Heavy and light chain mutations on an antibody Fv against a Clostridium DUF1659 domain-containing protein

The binder covers a mostly oily helical face of the target, a DUF1659 domain-containing protein from Clostridium, together with the loop leading into that helix. The helix offers small and branched aliphatic side chains, while the loop is richer in polar groups, with an acidic residue close by. The binder is an antibody Fv, so both its heavy and light chains can contribute.

Target sequence: MPAETSLVSKSLILEIENGTKSSGEILYRKKTFSGLNPNATPEDLLVVAKAIKAVLADNTGRFLESDLSELIEV
Starting design, heavy then light chain: VH: QVQLVQSGAEVKKPGSSVKVSCKASGGIFSRYDFSWVRQAPGQGLEWMGGINLYNGKTNYAQKFQGRVTITADESTSTAYMELSSLRSEDTAVYYCARPVTFTGYLAFWGQGTLVTVSS VL: DIVMTQSPDSLAVSLGERATINCKSSQSLLNSQFGLNQLAWYQQKPGQPPKLLIYWAFVRASGVPDRFSGSGSGTDFTLTISSLQAEDVAVYYCQQYHSSPYTFGQGTKVEIK

Predicted structure:
Amino acid sequence: MPAETSLVSKSLILEIENGTKSSGEILYRKKTFSGLNPNATPEDLLVVAKAIKAVLADNTGRFLESDLSELIEV
Amino acid sequence: QVQLVQSGAEVKKPGSSVKVSCKASGGIFSRYDFSWVRQAPGQGLEWMGGINLYNGKTNYAQKFQGRVTITADESTSTAYMELSSLRSEDTAVYYCARPVTFTGYLAFWGQGTLVTVSS
Amino acid sequence: DIVMTQSPDSLAVSLGERATINCKSSQSLLNSQFGLNQLAWYQQKPGQPPKLLIYWAFVRASGVPDRFSGSGSGTDFTLTISSLQAEDVAVYYCQQYHSSPYTFGQGTKVEIK
Repeated sequence: MPAETSLVSKSLILEIENGTKSSGEILYRKKTFSGLNPNATPEDLLVVAKAIKAVLADNTGRFLESDLSELIEV
Repeated sequence: QVQLVQSGAEVKKPGSSVKVSCKASGGIFSRYDFSWVRQAPGQGLEWMGGINLYNGKTNYAQKFQGRVTITADESTSTAYMELSSLRSEDTAVYYCARPVTFTGYLAFWGQGTLVTVSS
Repeated sequence: DIVMTQSPDSLAVSLGERATINCKSSQSLLNSQFGLNQLAWYQQKPGQPPKLLIYWAFVRASGVPDRFSGSGSGTDFTLTISSLQAEDVAVYYCQQYHSSPYTFGQGTKVEIK
């Protein structure tokens, strides 16, 4: 049975520093920017992520992309 | 790198229509949005409208609503702008441009197409 | 429609000196989701299409020299050329992309004094 995916939504996620464990490991919380154009490229997302980082008070960790896709029988 | 190549200059009579093409090349451009901006001789830039290629939704400046139609052919990576009921004040260079996909700033521009409307 | 007003309309600056262009919007350009201002700057040389310089009010586009910088927030924005070069002679436009139609300023012509 052939199947394909169809991208439904795209989100940008920034990891924001949120304290440390007693071990010294940095804890992160996630800030999600949802409802982005599904056609947004990784380059577009990275540019926006870096711009947001530049105006944040807290240090950031990784920049992540979250995609939601519909499974479709074709 | 993304490149936008527009159709050639046109001379039109008042009351007619013009359809300008914009062919994109370079990578996955067929998924990019398109915007159209015009510039009358010696004047500034005027945003006309655009099309979201993900869902086909168009958005037009009110000034052009009812006269402009923006379309795209994903198979050829080409966008079109058709302006009807032409008047002499529609004489301008018409640019296609690529906005970043969830914003409106225009990262890539075509070379421009001069449309002259005269009797 | 958001009205974009640039000042001055024209500017003559000595080679190597600072050029400053202001842009005011009739409404705030702050995008509440990102916390970023939806303002871009373009350079246009005679006979050429516009070229993107700055977006999100302060982010330099790829290949744009460090002498170009953007600043400001809300309704008041500035493009600065820290040391004007001969190749910087052009007309500069601001543009808002906060709400449709995505209007431009009237342009500022920059010349060598």

Residues are numbered sequentially along each chain. The structures and the binding outcomes here all came from computational prediction; nothing was measured in a lab.

In the starting model, heavy Phe102 and light Phe34, Leu36 and Phe58 met the oily surface around the target's Leu45, Val48, Ala51, Ile52 and Val55. Heavy Tyr54 and Thr101 sat over the target's loop at Asn37 to Asn39. Each design below was compared with the working design at that point.

The first design put methionine in place of heavy Ile28 and valine in place of light Leu36. Swapped into the working design, the pair was predicted to impair binding badly, so the start was kept. Heavy Ile28, in CDR-H1, had no steady contact, while light Leu36, in CDR-L1, packed against the target's Ala51, Ile52 and Val55. The variant's placement was too uncertain to read new contacts. Valine's smaller side chain may have filled that patch less well, but the mutations weren't separated.

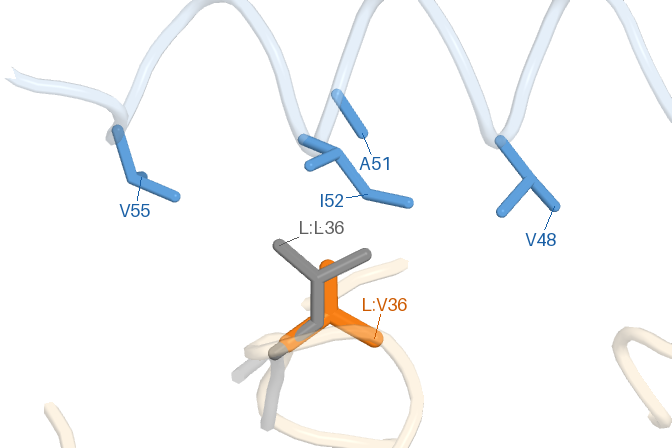
Light Leu36 (gray) and its valine replacement (orange), laid onto the earlier pose, near the target's Val48, Ala51, Ile52 and Val55 (blue). Throughout, dashed lines are the polar contacts of just the one model drawn; some don't hold up in repeat predictions, and the text doesn't count them.

Next came asparagine in place of heavy Tyr105, phenylalanine in place of light Leu36 and leucine in place of light Tyr55. Binding was evaluated for the trio, which was predicted to hurt it by a large margin; the start stayed in place. Heavy Tyr105 had only grazed the target's Val47, which light Tyr55, a framework residue, packed against. Light Leu36 held its aliphatic patch. With no trustworthy pose for the variant, the loss can't be pinned on one mutation.

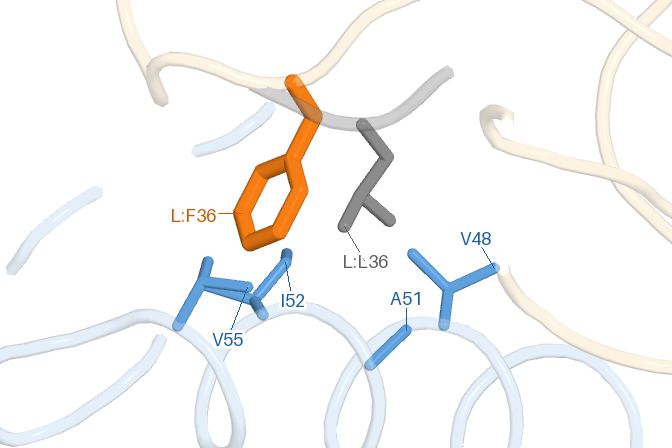
Phenylalanine in place of light Leu36, with the target's Val48, Ala51, Ile52 and Val55.

The third design carried leucine in place of light Phe34, methionine in place of light Leu36 and tryptophan in place of light Tyr55. With these applied, binding was predicted to go down sharply, and the working design didn't change. Light Phe34, in CDR-L1, had packed on the target's Phe33, Leu36, Val48 and Ile52. All three replacements are hydrophobic, so oiliness alone evidently wasn't enough, though the model gave no reliable new contacts.

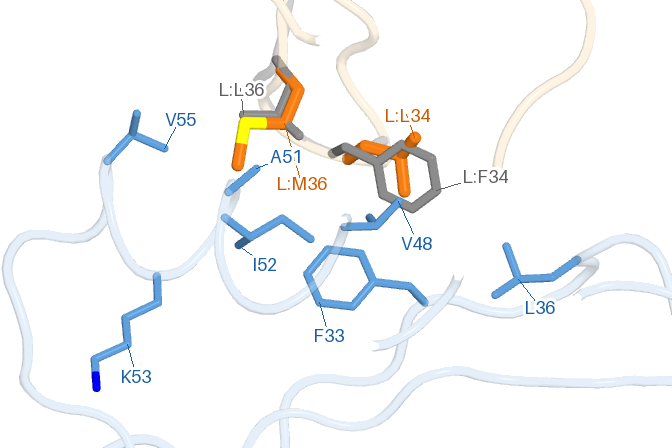
Leucine in place of light Phe34 and methionine in place of light Leu36, laid onto the earlier pose, near the target's Phe33, Leu36, Val48, Ala51, Ile52, Lys53 and Val55.

Then a single mutation: serine in place of light Phe34. Swapped into the working design, it was predicted to impair binding severely, and the start carried on. This one isolates the position. Serine is small and polar, so it probably couldn't replace the aromatic packing against the target's Phe33, Leu36, Val48 and Ile52. The variant's own pose was not dependable.

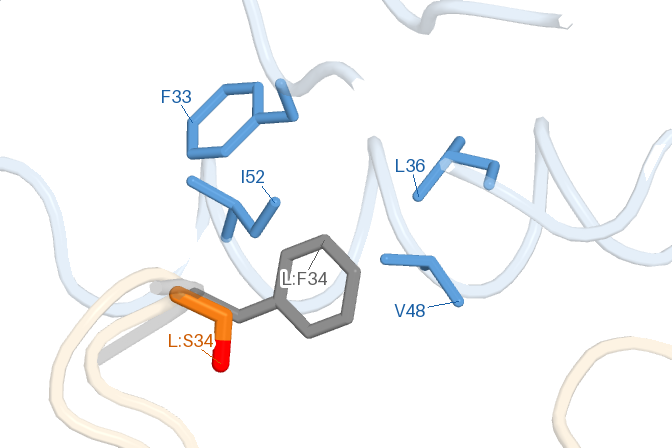
Serine in place of light Phe34, laid onto the earlier pose, with the target's Phe33, Leu36, Val48 and Ile52.

The fifth design had histidine in place of heavy Tyr32, phenylalanine in place of light Gly35 and arginine in place of light Leu36. Binding was evaluated for the set, which was predicted to hurt it heavily; the start remained the reference. Heavy Tyr32 had no steady contact and light Gly35 only brushed the target's Val55. Arginine would bring a positive charge to the oily patch under light Leu36, a plausible liability, but the bulky change next door could also matter. No new contact could be trusted.

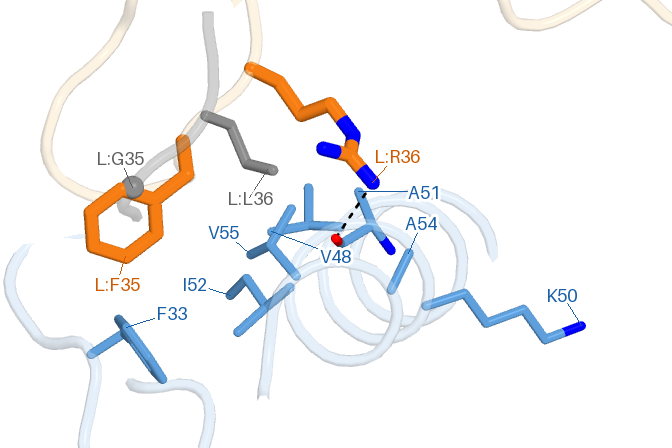
Arginine in place of light Leu36 and phenylalanine in place of light Gly35, near the target's Phe33, Val48, Lys50, Ala51, Ile52, Ala54 and Val55.

Methionine in place of heavy Arg31, tyrosine in place of heavy Leu53 and isoleucine in place of heavy Phe102 were tried together. With all three applied, binding was predicted to go down, plainly though less drastically than before, so they were dropped. Heavy Arg31 had no steady contact, and heavy Leu53 was marginal at the target's Asn39. Heavy Phe102, in CDR-H3, spanned the target's Leu36, Asn37, Ala40, Asp44, Leu45 and Val48. Losing that broad aromatic surface may have contributed, but the pose was uncertain and the mutations were not tested apart.

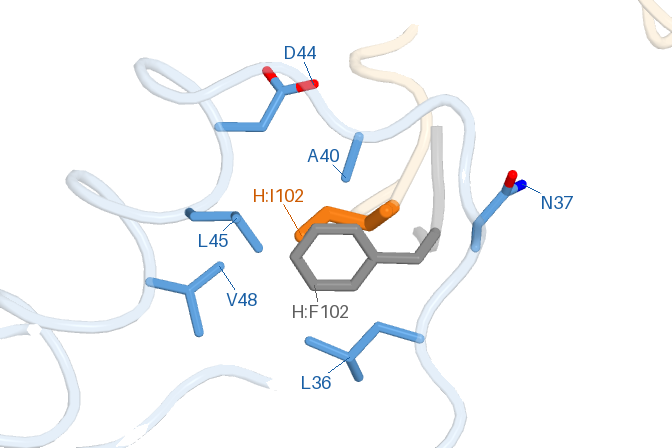
Isoleucine in place of heavy Phe102, with the target's Leu36, Asn37, Ala40, Asp44, Leu45 and Val48.

The seventh design placed lysine at heavy Arg31 and tryptophan at light Phe34. Swapped into the working design, the pair was predicted to impair binding strongly, and the start was retained. Heavy Arg31 still had no steady contact to lose, and lysine kept its positive charge. Tryptophan is aromatic but larger than phenylalanine, so it may not have fitted the pocket around the target's Val48 and Ile52. The unclear pose leaves that as a guess.

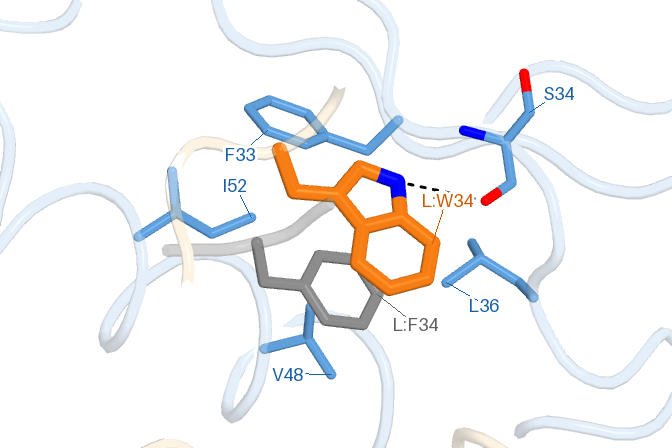
Tryptophan in place of light Phe34, near the target's Phe33, Ser34, Leu36, Val48 and Ile52.

Another trio followed: glutamate in place of heavy Asp33, leucine in place of heavy Phe102 and leucine in place of light Phe58. Binding was evaluated for it, and the prediction was a clear loss; the start stayed. Heavy Asp33 made no steady contact, but light Phe58, in CDR-L2, packed on the target's Ala51, Ala54 and Val55. Two aromatic contacts were altered at once, and without a reliable pose neither can be singled out.

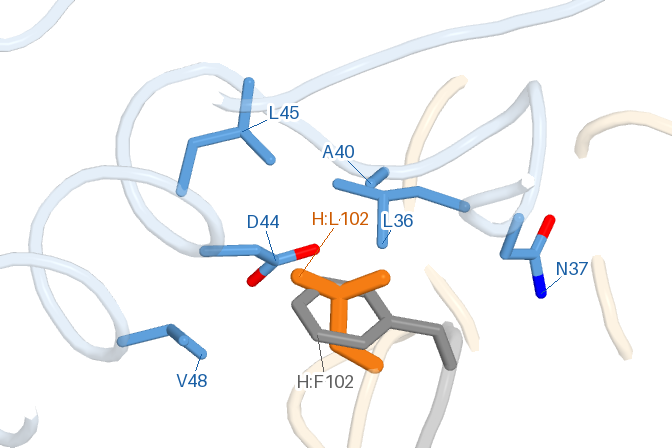
Leucine in place of heavy Phe102, with the target's Leu36, Asn37, Ala40, Asp44, Leu45 and Val48.

Isoleucine in place of heavy Arg98 was tested alone. With it applied, binding was predicted to stay flat, so the start was still the working design. Neither side chain made a steady contact, which fits the result. The backbone hydrogen bond from heavy Thr101 to the target's Asn37 did disappear, apparently without much cost.

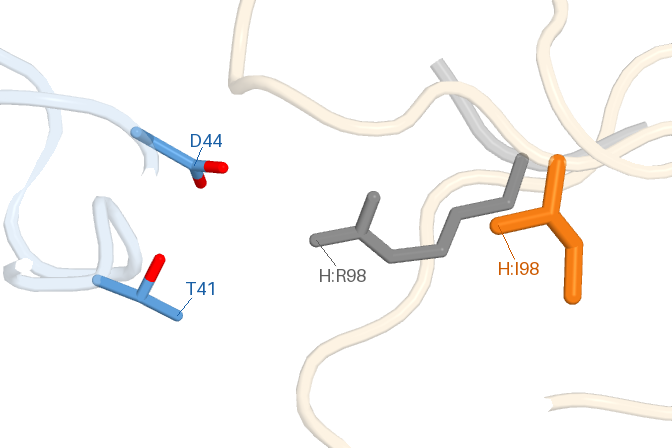
Isoleucine in place of heavy Arg98, with the target's Thr41 and Asp44.

The tenth design combined tyrosine in place of heavy Arg31 with phenylalanine in place of light Leu36. Swapped into the working design, the pair was predicted to impair binding greatly and was not kept. Heavy Arg31 had no steady contact, while light Leu36 supplied packing on the target's Ala51, Ile52 and Val55. A flat aromatic ring may suit that site less well than leucine, but again the mutation had company and the pose was unclear.

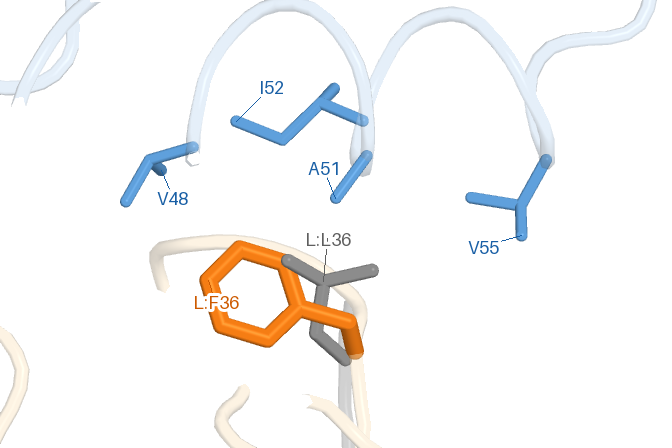
Phenylalanine in place of light Leu36, laid onto the earlier pose, near the target's Val48, Ala51, Ile52 and Val55.

Proline in place of heavy Thr101 came next, on its own. Binding was evaluated for it, and the prediction was a clear improvement, making this the new working design. Thr101, in CDR-H3, had made a backbone hydrogen bond to the target's Asn37 and packed on Asn39. Proline gave up the hydrogen bond but packed on both asparagines. Its rigid ring may have helped steady the loop.

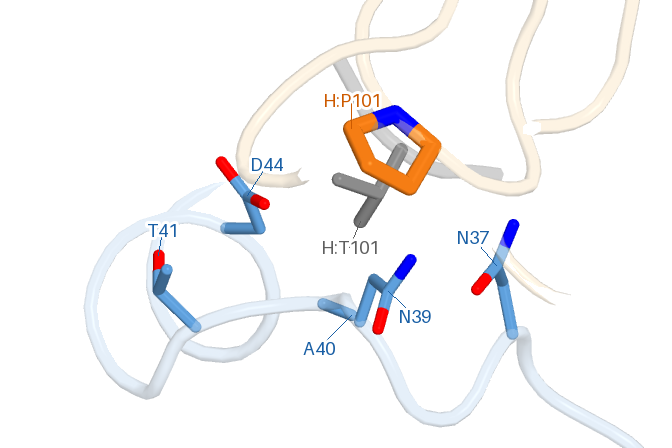
Proline in place of heavy Thr101, with the target's Asn37, Asn39, Ala40, Thr41 and Asp44.

On that background, glutamine replaced heavy Asn52, methionine replaced heavy Tyr54 and tyrosine replaced light Val59. With these applied, binding was predicted to go down clearly, so the proline design was kept. Heavy Tyr54, in CDR-H2, now had a side-chain hydrogen bond to the backbone of the target's Leu7 and packed on Pro38 and Asn39; methionine kept only the Pro38 packing. Heavy Asn52 lost a faint touch on Asn37, and heavy Pro101 lost its packing. Light Tyr59 and Trp56 gained contact with Ala51. Methionine cannot replace tyrosine's hydroxyl, a likely part of the loss, though not an isolated one.

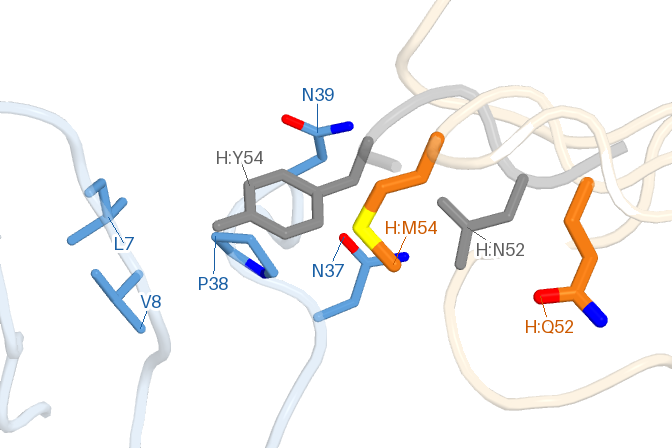
Methionine in place of heavy Tyr54 and glutamine in place of heavy Asn52, near the target's Leu7, Val8, Asn37, Pro38 and Asn39.

Tyrosine in place of light His98 was a single mutation in CDR-L3. Swapped into the working design, it was predicted to impair binding, and the proline design stood. Neither residue had a steady target contact, so the interface doesn't explain the drop.

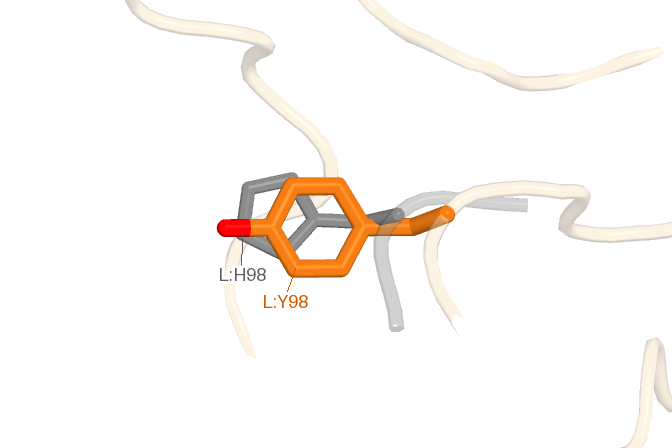
Tyrosine in place of light His98, with no target residue close enough to be drawn.

The next design had asparagine in place of heavy Arg31, serine in place of heavy Pro99 and serine in place of heavy Val100. Binding was evaluated for the trio, which was predicted to neither help nor hurt, so it was not carried forward. In the proline design, heavy Arg31 had gained a hydrogen bond to the target's Thr41 and a salt bridge with Asp44; asparagine barely reached Asn39. Heavy Ser100 exchanged valine's packing on Asp44 for a hydrogen bond to it. That polar gain may have offset some losses, which also included contacts from heavy Ser30, Tyr54 and Pro101.

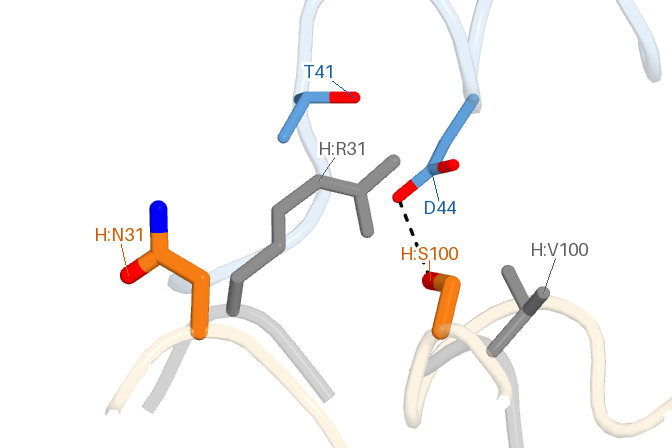
Asparagine in place of heavy Arg31 and serine in place of heavy Val100, with the target's Thr41 and Asp44.

Isoleucine in place of light Phe34 was then tested alone. With it applied, binding was predicted to go down steeply, and the proline design remained. Phenylalanine had packed on the target's Phe33, Leu36, Val48 and Ile52. Isoleucine is oily but not aromatic, so the ring itself probably matters here. The variant's pose was again not reliable.

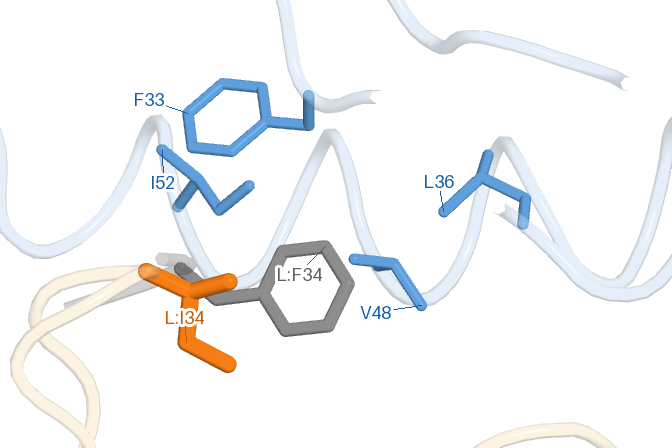
Isoleucine in place of light Phe34, near the target's Phe33, Leu36, Val48 and Ile52.

Asparagine in place of heavy Arg31, leucine in place of heavy Phe102 and serine in place of light Gln38 were combined. Swapped into the working design, the trio was predicted to boost binding by a large margin and became the new working design. Asparagine kept packing on the target's Thr41 but lost the salt bridge with Asp44. Leucine held Ala40, Leu45 and Val48, gave up Asn37, and picked up Leu36 and Asp44. Light residue 38 had no steady contact either way. Leucine's flexible aliphatic chain may suit this oily spot, but the gain belongs to the set.

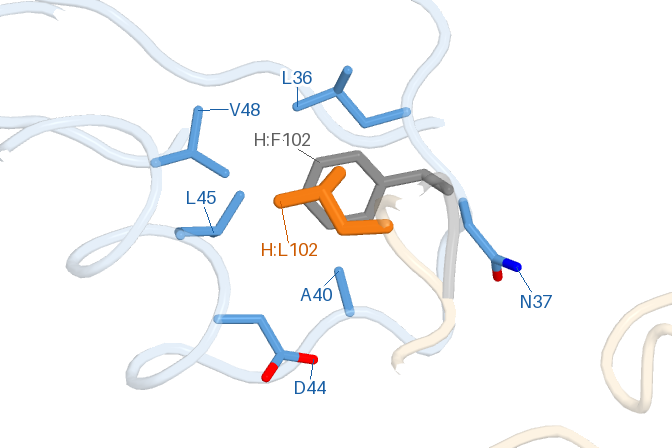
Leucine in place of heavy Phe102, with the target's Leu36, Asn37, Ala40, Asp44, Leu45 and Val48.

The last design put serine in place of heavy Thr103 and glycine in place of light Tyr55. Binding was evaluated for the pair, which was predicted to help, and both mutations were kept. Heavy Ser103 only grazed the target's Val48, while glycine lost tyrosine's packing on Val47. The contacts therefore don't account for the gain.

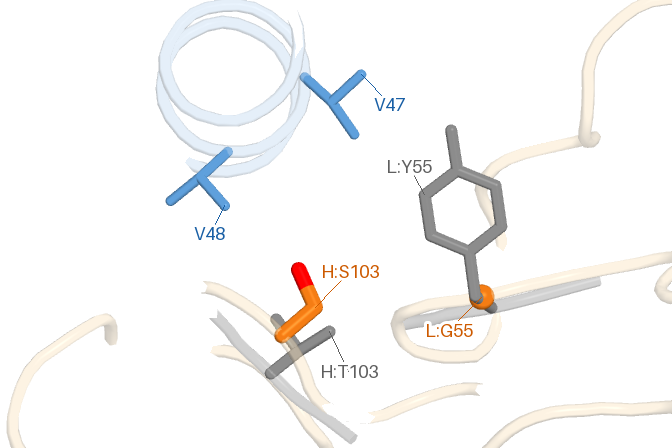
Glycine in place of light Tyr55 and serine in place of heavy Thr103, near the target's Val47 and Val48.

That last design was the best overall, with a large predicted improvement over the start and a confidently modelled interface.

Final design, heavy then light chain: VH: QVQLVQSGAEVKKPGSSVKVSCKASGGIFSNYDFSWVRQAPGQGLEWMGGINLYNGKTNYAQKFQGRVTITADESTSTAYMELSSLRSEDTAVYYCARPVPLSGYLAFWGQGTLVTVSS VL: DIVMTQSPDSLAVSLGERATINCKSSQSLLNSQFGLNSLAWYQQKPGQPPKLLIGWAFVRASGVPDRFSGSGSGTDFTLTISSLQAEDVAVYYCQQYHSSPYTFGQGTKVEIK

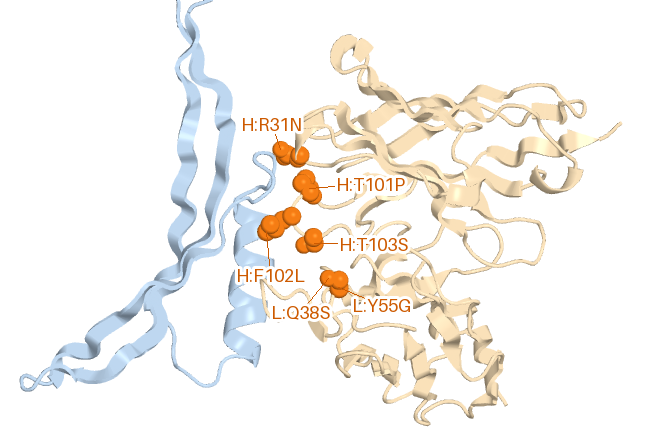
The whole final complex, with the target in pale blue, the binder in pale orange and the side chains that differ from the start as orange spheres.

For this target, the predictions favor an aromatic anchor at light position 34, specifically phenylalanine: serine and isoleucine each failed alone, and leucine and tryptophan failed in combinations. They also favor leucine at light 36, facing the target's Ala51 and Ile52. Valine, phenylalanine, methionine and arginine all appeared in much weaker designs, though never alone. Light Phe58 is worth keeping against Ala51, Ala54 and Val55, with less certainty, since its only replacement was part of a trio.

On the heavy chain, proline at 101 has the clearest support, packing over Asn37 and Asn39. Leucine at 102 looks good alongside it, but an earlier combination with leucine there did poorly without that proline, so context may matter. Keep tyrosine at 54 for the loop and the Leu7 backbone, with the caution that methionine was tested in company. Asparagine at 31 appeared in one neutral set and one much better set, so the salt bridge to Asp44 doesn't look essential. Light Tyr55 also seems dispensable, at least when paired with serine at heavy 103. Avoid polar replacements at light 34, be wary of charge at light 36, and don't assume that a residue without target contacts is free to change: tyrosine at light 98 was predicted to cost binding all the same.